# Editing a minibinder against a Romboutsia protein acetyllysine N-acetyltransferase

The target is protein acetyllysine N-acetyltransferase from Romboutsia.

Target sequence: MYEIIANLIKESKKTTVITGDGISVGLQTINHKRKVDNQIYNGIHLTKLCNKDFDKSDNDFISYYRDIYKQISLNKPNRAHYIIEEWKNKKIIDLVITQNIDGYHGIKNVIELYGNINNFYCTNCKKKFNSKYYQKSYKCNNGKDNFKNKYTKCNGTLRPNIVLYGESPNHLELALFNIYKSDIVLIIGTEMSISPINKLPVMAKEVGAKLIAINKEPIESISNYIDYYIYGEDVIDVLEKLNNLIA

Starting binder sequence: MIFDDEKFKKLLERLVKELKKYRKNGDEKSAKEILKLLKEIFRMIKKNGFFDNYDTAFDEFLELLREFMKDFK

Folding the sequences together gives this model.
């Protein structure tokens, strides 16, 4: 199986990689529906706390995203991230689409479907901020948002640049476009259980791409469409073995 | 309903034709047209007031696209 998959990747003209939380050691608590359904923070269900309609000036909202950043900052990209980065730099793969929000892919032009925890913006004026600023203040400091007052800051509420429950994933049209261009879609570290993103590999299959799955557990949601797979092994170990065959 | 709209159905047909052309010969004009068509389709879906949940609208779009792809295989 390893040699077959390695040869397919080497011979492919266009390989797109889809990654999920199964390749990261960082905290991946913000995901569209399934990962938050049963989780609670400070007595609040995450499906409520991480909802588009939740008050972004609420202390629990602010505390939650500050804590997520802190947890991710205690970790760093692992060997799987570096192998994928190397494959991108060597043009072994062409694009990475990730469900992760940790920012661990050190890849130019990665498609971050659910956003990035390192990025924030003002809900009023859209000025961009980083997580370091958000640790100190949840309020915008842009000087032009109070048009009736010549001296004041915007003072709008900041939010993470993270897709909240009830919001649409980022860049779906670009993701679908690149999926349709792919000869191979390599699915790594995700159960592909969340709509609509779980349809992306199926669409590639419909236009003749081959689907390759690397995951600890079988990807049941799209199992009928998977052409090649390696299950039951540590994703890092699998990628090391494949890298030795491709390199 | 947007999915019954003749304009929407024609956009789907054009999209499928350009996808098949691109898969056959890698034509860069087709690649640009595909992205343009996808952007237009997504704008129509987003402007439709029927879907409070964009995920559901996207799922329905993908199912329609799969159906149209069967006619062109």
């Amino acid at each position: 199986m390893y040699e077959i998959i390695a040869n397919l990747i080497k011979e492919s003209k266009k390989t797109t990689v889809i990654t999920g939380d199964g390749i990261s050691v960082g905290l991946q608590t913000i995901n569209h529906k399934r990962k938050v359904d049963n989780q609670i923070y400070n007595g609040i269900h995450l499906t409520k706390l991480c909802n588009k309609d939740f008050d972004k000036s609420d202390n629990d909202f602010i505390s939650y995203y500050r804590d997520i950043y802190k947890q991710i900052s205690l970790n760093k990209p692992n060997r799987a991230h570096y192998i994928i980065e190397e494959w991108k730099n060597k043009k072994i793969i062409d694009l990475v689409i990730t469900q992760n929000i940790d920012g661990y892919h050190g890849i130019k032009n990665v498609i971050e479907l659910y956003g990035n925890i390192n990025n924030f913006y003002c809900t009023n004026c859209k000025k961009k901020f980083n997580s370091k600023y958000y640790q100190k203040s949840y309020k915008c400091n842009n000087g032009k948002d109070n048009f009736k007052n010549k001296y004041t800051k915007c003072n709008g509420t900041l939010r993470p640049n993270i897709v909240l429950y009830g919001e649409s994933p980022n860049h779906l049209e670009l993701a679908l476009f690149n999926i349709y261009k792919s000869d191979i879609v390599l699915i790594i570290g995700t159960e592909m259980s969340i709509s609509p993103i779980n349809k992306l590999p199926v669409m590639a299959k419909e236009v003749g791409a081959k689907l390759i799955a690397i995951n600890k557990e079988p990807i049941e949601s799209i199992s009928n469409y998977i052409d090649y797979y390696i299950y039951g092994e540590d994703v890092i170990d699998v990628l090391e073995k494949l890298n030795n065959l491709i390199a | 309903m947007i999915f019954d709209d003749e304009k929407f159905k024609k956009l789907l047909e054009r999209l499928v034709k350009e996808l098949k052309k691109y898969r056959k010969n890698g034509d860069e004009k087709s690649a640009k047209e595909i992205l343009k068509l996808l952007k237009e389709i997504f704008r129509m879906i987003k402007k439709n007031g029927f879907f409070d949940n964009y995920d559901t609208a996207f799922d329905e779009f993908l199912e329609l696209l799969r159906e149209f792809m069967k006619d062109f295989k």

All structures and binding effects here are model predictions, so experiments might show something different.

## 1. F42L/D55S

The F42L/D55S mutant performs about level with the starting sequence in silico. On binder helix 2, Leu42 rests against target Leu172 and Glu173 just as phenylalanine does, suggesting that the ring is dispensable. On helix 3, Ser55 only grazes target Ser195, whereas aspartate lies against both Ser195 and Pro196. The starting design remains the parent sequence.

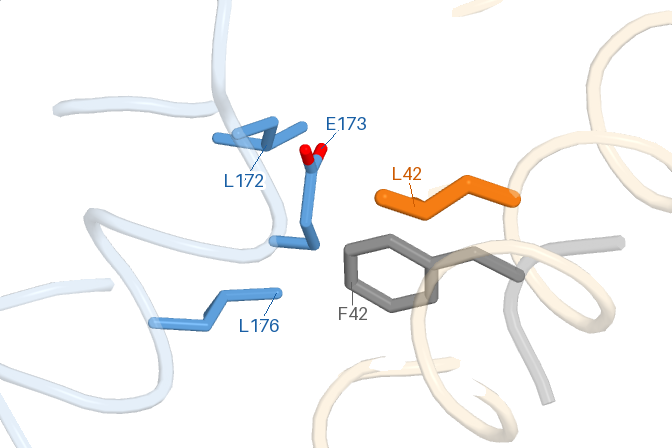
Binder edit F42L, with the old side chain gray, the new one orange, and target Leu172, Glu173 and Leu176 blue. Each close-up shows one of several predicted models, with close polar atoms joined by dashes; the description keeps to bonds found in a majority of the models.

## 2. R23T/L35W/K73Y

R23T/L35W/K73Y underperforms the parent sequence by a wide margin. In the parent, binder Arg23 on helix 1 hydrogen-bonds to the target backbone at Tyr180, Ser182 and Val207. Binder Leu35 meets target Phe177, and the binder's terminal Lys73 bonds to the backbone of target Glu206. The mutant cannot be placed reliably, so causes are conjectural: threonine may lack the reach, or tryptophan may be too bulky.

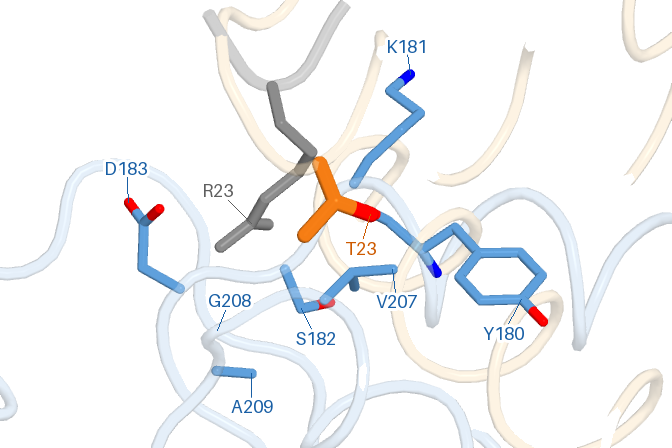
R23T, overlaid on the parent's pose, beside target Tyr180, Ser182 and Val207.

## 3. L62P/L65F/K73R

With L62P/L65F/K73R, the binder underperforms severely in silico and has no dependable bound arrangement. The parent's helix 3 sets Leu62 against target Lys199 and Met203, and its Leu65 against target Tyr180 and Met203. Proline lacks the backbone amide hydrogen that helices rely on, making it a plausible culprit, although it is not tested alone.

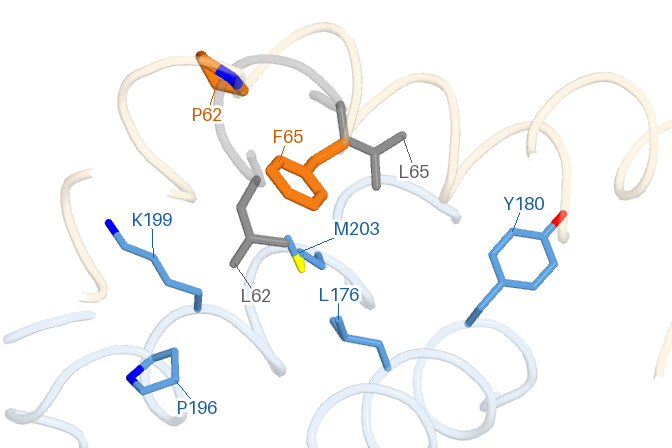
L65F and L62P near target Tyr180, Lys199 and Met203.

## 4. I34L/L38F/D59R

The I34L/L38F/D59R mutant underperforms the parent sequence. Before editing, binder Ile34 and Leu38 both cover target Phe177, while binder Asp59 hydrogen-bonds to target Ser195. Reshaping the hydrophobic pair or reversing the charge could disturb these contacts, but the mutant's placement is too uncertain to tell.

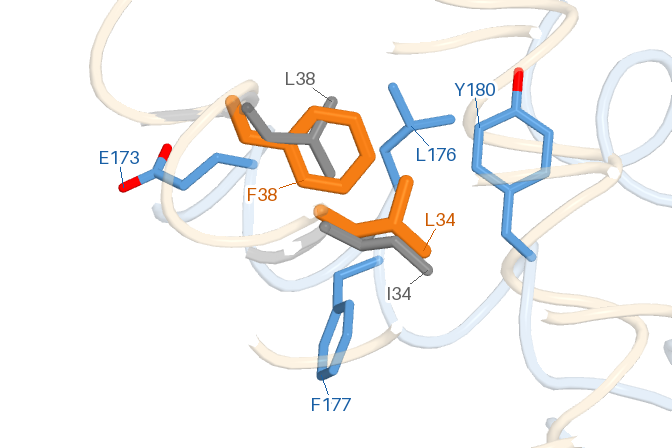
L38F and I34L, superimposed on the parent's pose, with target Leu176, Phe177 and Tyr180.

## 5. K39R/R66M

K39R/R66M outperforms the parent sequence by a large margin in silico. On binder helix 2, Lys39 scarcely reaches target Glu173, whereas arginine lies along it and forms a salt bridge. On helix 3, Met66 gives up arginine's salt bridge to target Glu206 and hydrogen bond to Tyr225, but keeps target Met203 and adds Val202.

Arginine's reach seems to suit the acidic site, and methionine's flexible nonpolar chain the hydrophobic one, though neither edit can be credited separately. Both carry forward into the new parent sequence.

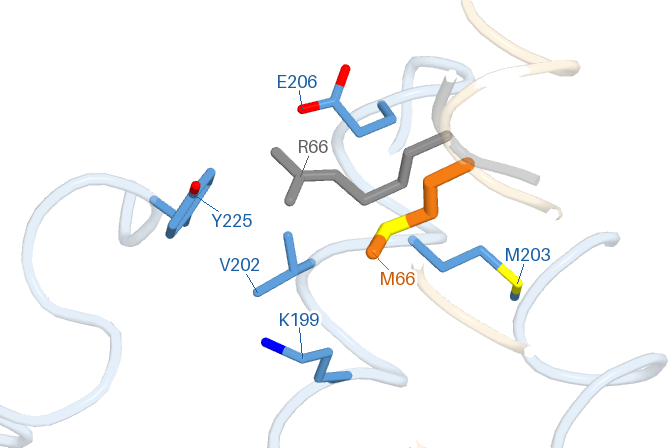
R66M among target Val202, Met203, Glu206 and Tyr225.

## 6. R23S/F58E/E63L

Against the updated parent sequence, R23S/F58E/E63L underperforms heavily. Binder Ser23 loses arginine's hydrogen bond to the backbone of target Val207. On binder helix 3, Glu58 gains a hydrogen bond to target Ser168, but loses the ring's contact with Pro196 and puts a charge beside Leu172. Binder Leu63 still touches target Lys199 but cannot form glutamate's salt bridge. Any of these losses may outweigh the new bond.

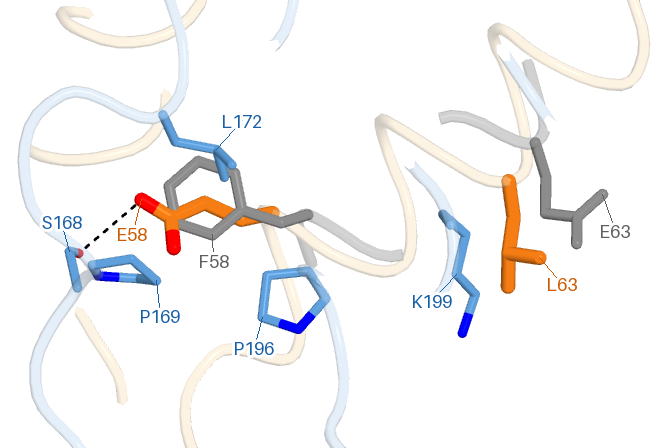
F58E and E63L with target Ser168, Leu172, Pro196 and Lys199.

## 7. L38T/M66H/F72M

The L38T/M66H/F72M mutant greatly underperforms in silico, and its position on the target is unresolved. In the parent, binder Leu38 meets target Glu173 and Leu176, binder Met66 meets target Val202 and Met203, and binder Phe72 meets target Tyr180. The more polar threonine and histidine may match these largely nonpolar contacts poorly, and losing the aromatic ring could add to the cost.

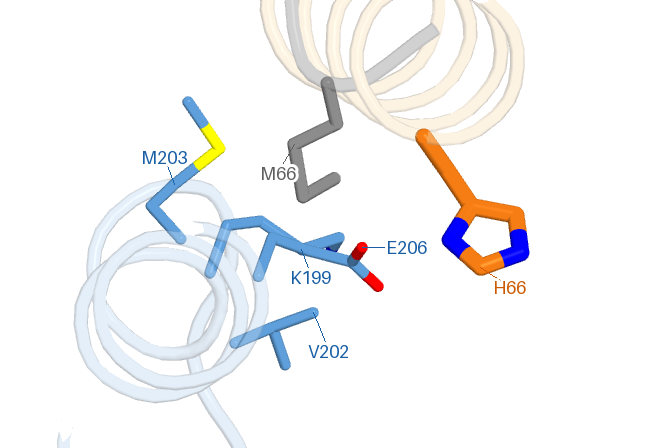
M66H beside target Lys199, Val202, Met203 and Glu206.

## 8. L19M/L62F

L19M/L62F is roughly on par with the parent sequence. Binder Met19, on helix 1, keeps leucine's contacts with target Tyr180 but loses Phe177. Binder Phe62 retains target Lys199 and Leu200 and extends to Leu172, Pro196 and Met203. The site apparently has room for a ring, yet the wider contact brings no net predicted gain in this pairing. Neither edit is kept.

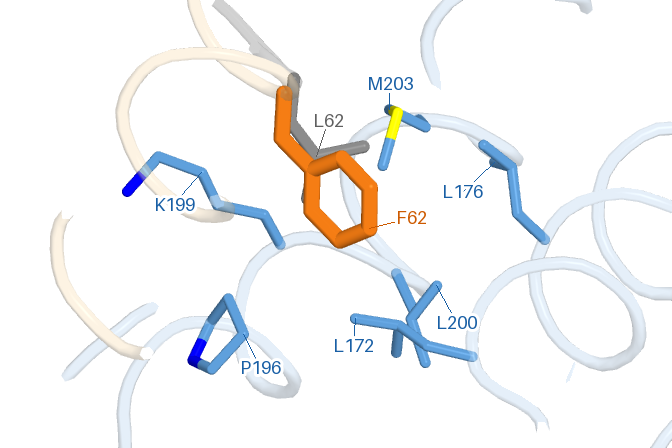
L62F amid target Leu172, Pro196, Lys199, Leu200 and Met203.

## 9. L35K/F42K

Introducing L35K/F42K makes the binder underperform sharply in silico. On binder helix 2, Leu35 spans target Glu173, Leu174 and Phe177, of which lysine keeps only Phe177. Binder Lys42 forms a salt bridge with target Glu173 but abandons phenylalanine's contact with Leu172. The added charge pair seems a poor exchange for the hydrophobic packing around it.

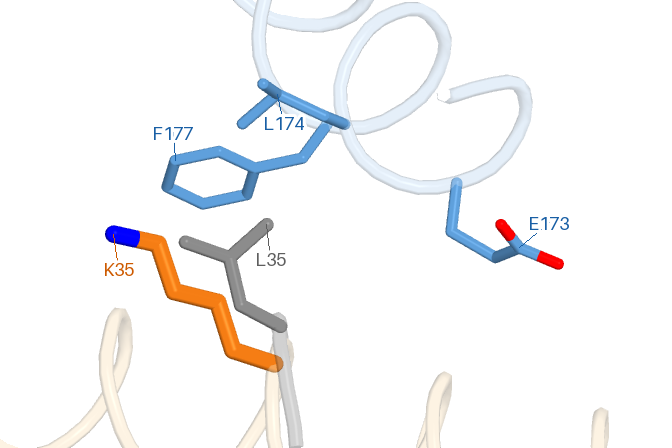
L35K next to target Glu173, Leu174 and Phe177.

## 10. R23G/L62T

R23G/L62T substantially underperforms the parent sequence and yields no trustworthy model of the complex. Glycine removes the binder side chain that bonds to the backbone of target Val207. Threonine is shorter and more polar than binder Leu62, which lies against target Lys199 and Leu200. Both replacements also favor helices less, so the binder's own fold may suffer.

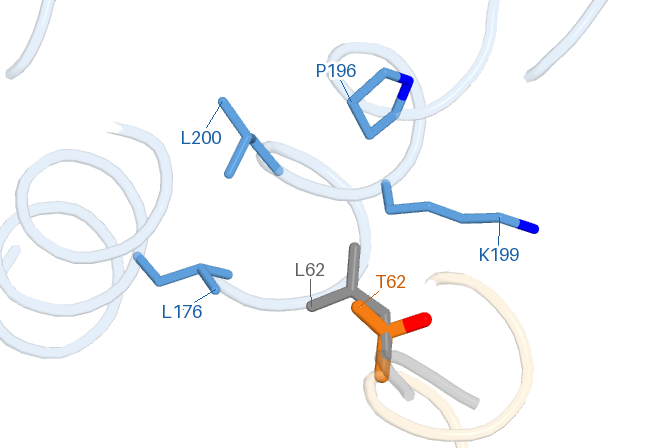
L62T with target Leu176, Pro196, Lys199 and Leu200.

## 11. I34V/D55V

In silico, I34V/D55V underperforms. Binder Val34 preserves isoleucine's contact with target Phe177. Binder Val55, however, makes no lasting contact, whereas this parent's Asp55 forms a salt bridge with target Lys33 and sits against Ser195 and Pro196. That loss is the more visible explanation, though the edits are not separated and serine was tolerated here in the earlier parent.

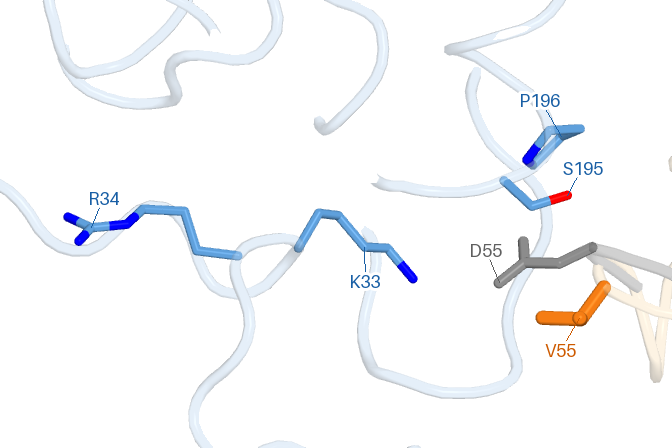
D55V near target Lys33, Arg34, Ser195 and Pro196.

## 12. R23K/F58Y

The R23K/F58Y mutant underperforms the parent sequence. Binder Lys23 touches target Val207 without arginine's hydrogen bond. Binder Tyr58 keeps phenylalanine's contacts with target Leu172 and Pro196, adds Pro169, and hydrogen-bonds to Ser168. Elsewhere, binder Leu35 and Leu38 lose touch with target Glu173. With gains and losses mixed, the contacts do not clearly explain the result.

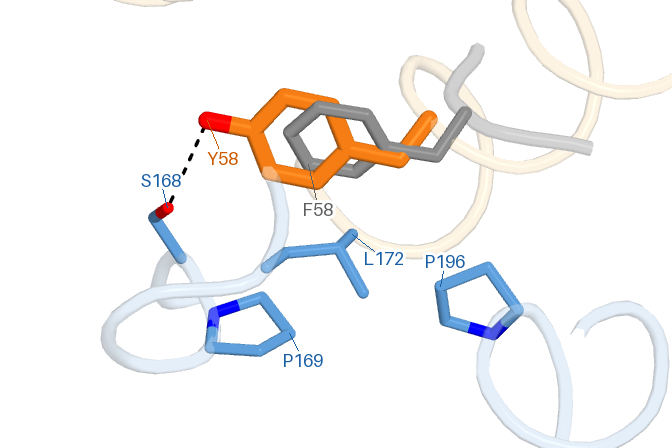
F58Y beside target Ser168, Pro169, Leu172 and Pro196.

## 13. K46E/F61L/L65E

K46E/F61L/L65E underperforms by a long way in silico. On binder helix 2, Glu46 loses lysine's hydrogen bond to target Ser168, and on helix 3, Leu61 loses phenylalanine's faint contact with target Leu176. Binder Glu65 gains a hydrogen bond to target Tyr180, but brings a charge where leucine grazes nonpolar Leu176 and Met203. That mismatch, or disturbed packing within the binder, may contribute.

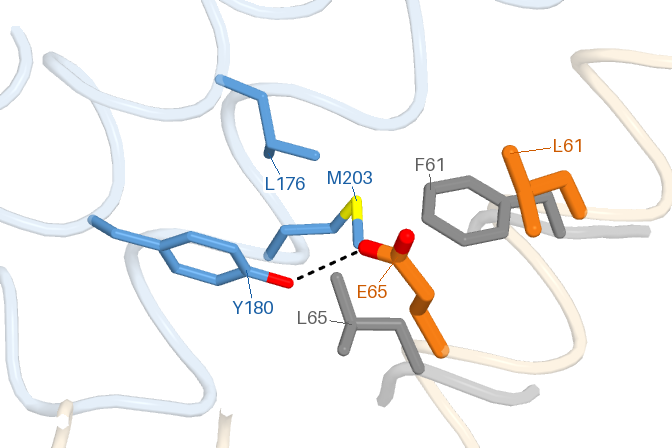
L65E and F61L with target Leu176, Tyr180 and Met203.

## 14. L19A/D55Y/L62F

The mutant carrying L19A/D55Y/L62F underperforms drastically. Binder Ala19 still touches target Tyr180, but loses the backbone hydrogen bond to it and the contact with Phe177. Binder Tyr55 trades the salt bridge with target Lys33 for contact with Pro169 and a bond to the Glu167 backbone. Binder Arg39 also loses its salt bridge to target Glu173. Binder Phe62, reaching target Leu172 and Pro196, is tolerated in mutant 8, so suspicion falls more on the other edits.

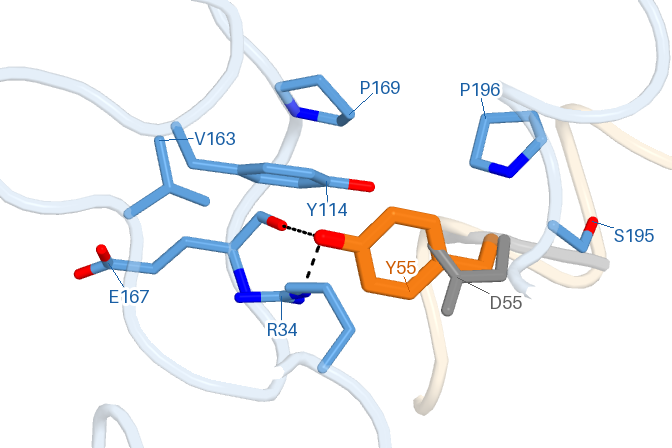
D55Y among target Glu167, Pro169, Ser195 and Pro196.

## 15. R23K/Y54I/F58Y

R23K/Y54I/F58Y outperforms the parent sequence in silico. Binder Lys23 preserves the hydrogen bond to the backbone of target Val207, and binder Tyr58 again adds a bond to target Ser168 alongside its ring contacts. On binder helix 3, Tyr54 lies against target Glu167 and Ser168, while isoleucine only skims that loop.

Y54I is the sole difference from mutant 12, so it accounts for the reversal in this background. Its own sparse contacts do not explain why; perhaps a smaller side chain lets Tyr58 settle against the same loop. All three edits join the parent sequence.

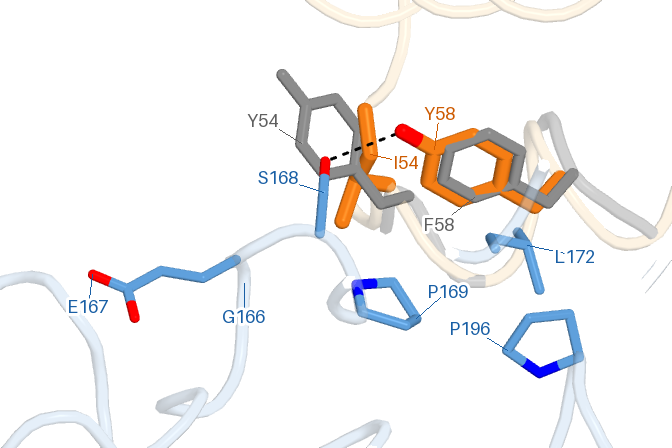
F58Y and Y54I with target Gly166 through Pro169, Leu172 and Pro196.

## 16. K46M/L65K/K73P

K46M/L65K/K73P strongly underperforms the new parent sequence. In the parent, binder Lys46 and Leu65 merely brush target Ser168 and Leu176, respectively, and binder Lys73 has no persistent partner. None of the replacements holds a target contact, and the binder docks differently. Direct contacts explain little here, although a charge at position 65 might unsettle the binder's helix packing.

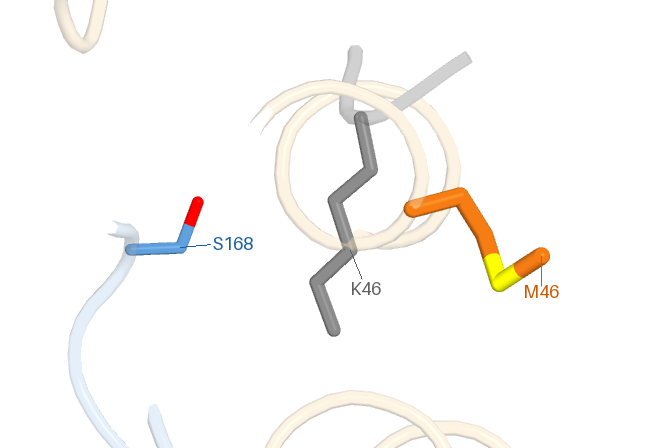
K46M near target Ser168.

## The resulting design

Mutant 15 is the best design overall. It carries R23K/K39R/Y54I/F58Y/R66M, far outperforms the starting sequence in silico, and has a confidently predicted interface.

Final binder sequence: MIFDDEKFKKLLERLVKELKKYKKNGDEKSAKEILKLLREIFRMIKKNGFFDNIDTAYDEFLELLMEFMKDFK

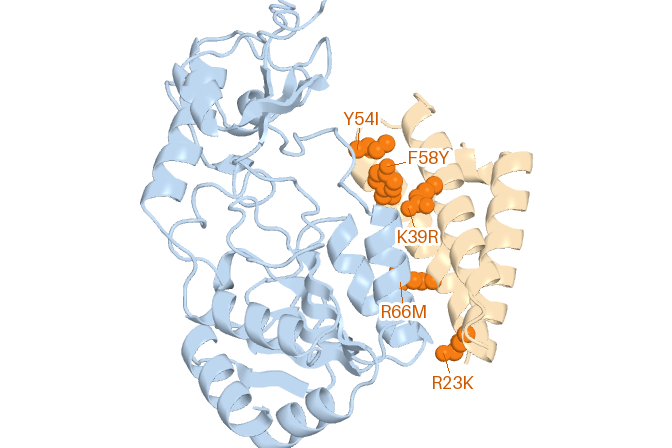
The whole final complex, with the target pale blue, the binder pale orange, and side chains that differ from the start as orange spheres.

## What this target wants from a binder

The predictions favor hydrophobic coverage of two helical stretches of the target. Binder Tyr22, Ala31, Ile34 and Leu35 gather around target Phe177, binder Leu38 and Phe42 cover target Leu176 and Leu172, and binder Leu19, Met69 and Phe72 meet target Tyr180. Along the stretch from target Lys199 to Met203, binder position 62 accepts leucine or phenylalanine, and methionine is favored at 66, where it arrives together with Arg39.

Around this surface, the favored design pairs opposite charges: binder Arg39 with target Glu173, binder Asp55 with target Lys33, and binder Asp59 and Glu63 with target Lys199. A long basic side chain at binder position 23 reaches the backbone of target Val207. Binder position 58 suits an aromatic ring against target Leu172 and Pro196, with tyrosine coming out ahead only in the mutant that also has Ile54.

The disfavored changes, all seen in combination with other edits, include short side chains at binder position 23, proline within helix 3, and polar or charged replacements at 35, 38, 42, 58, 62 or 65. In these predictions, mutants that gain a hydrogen bond or salt bridge by putting a charge at a hydrophobic position consistently underperform.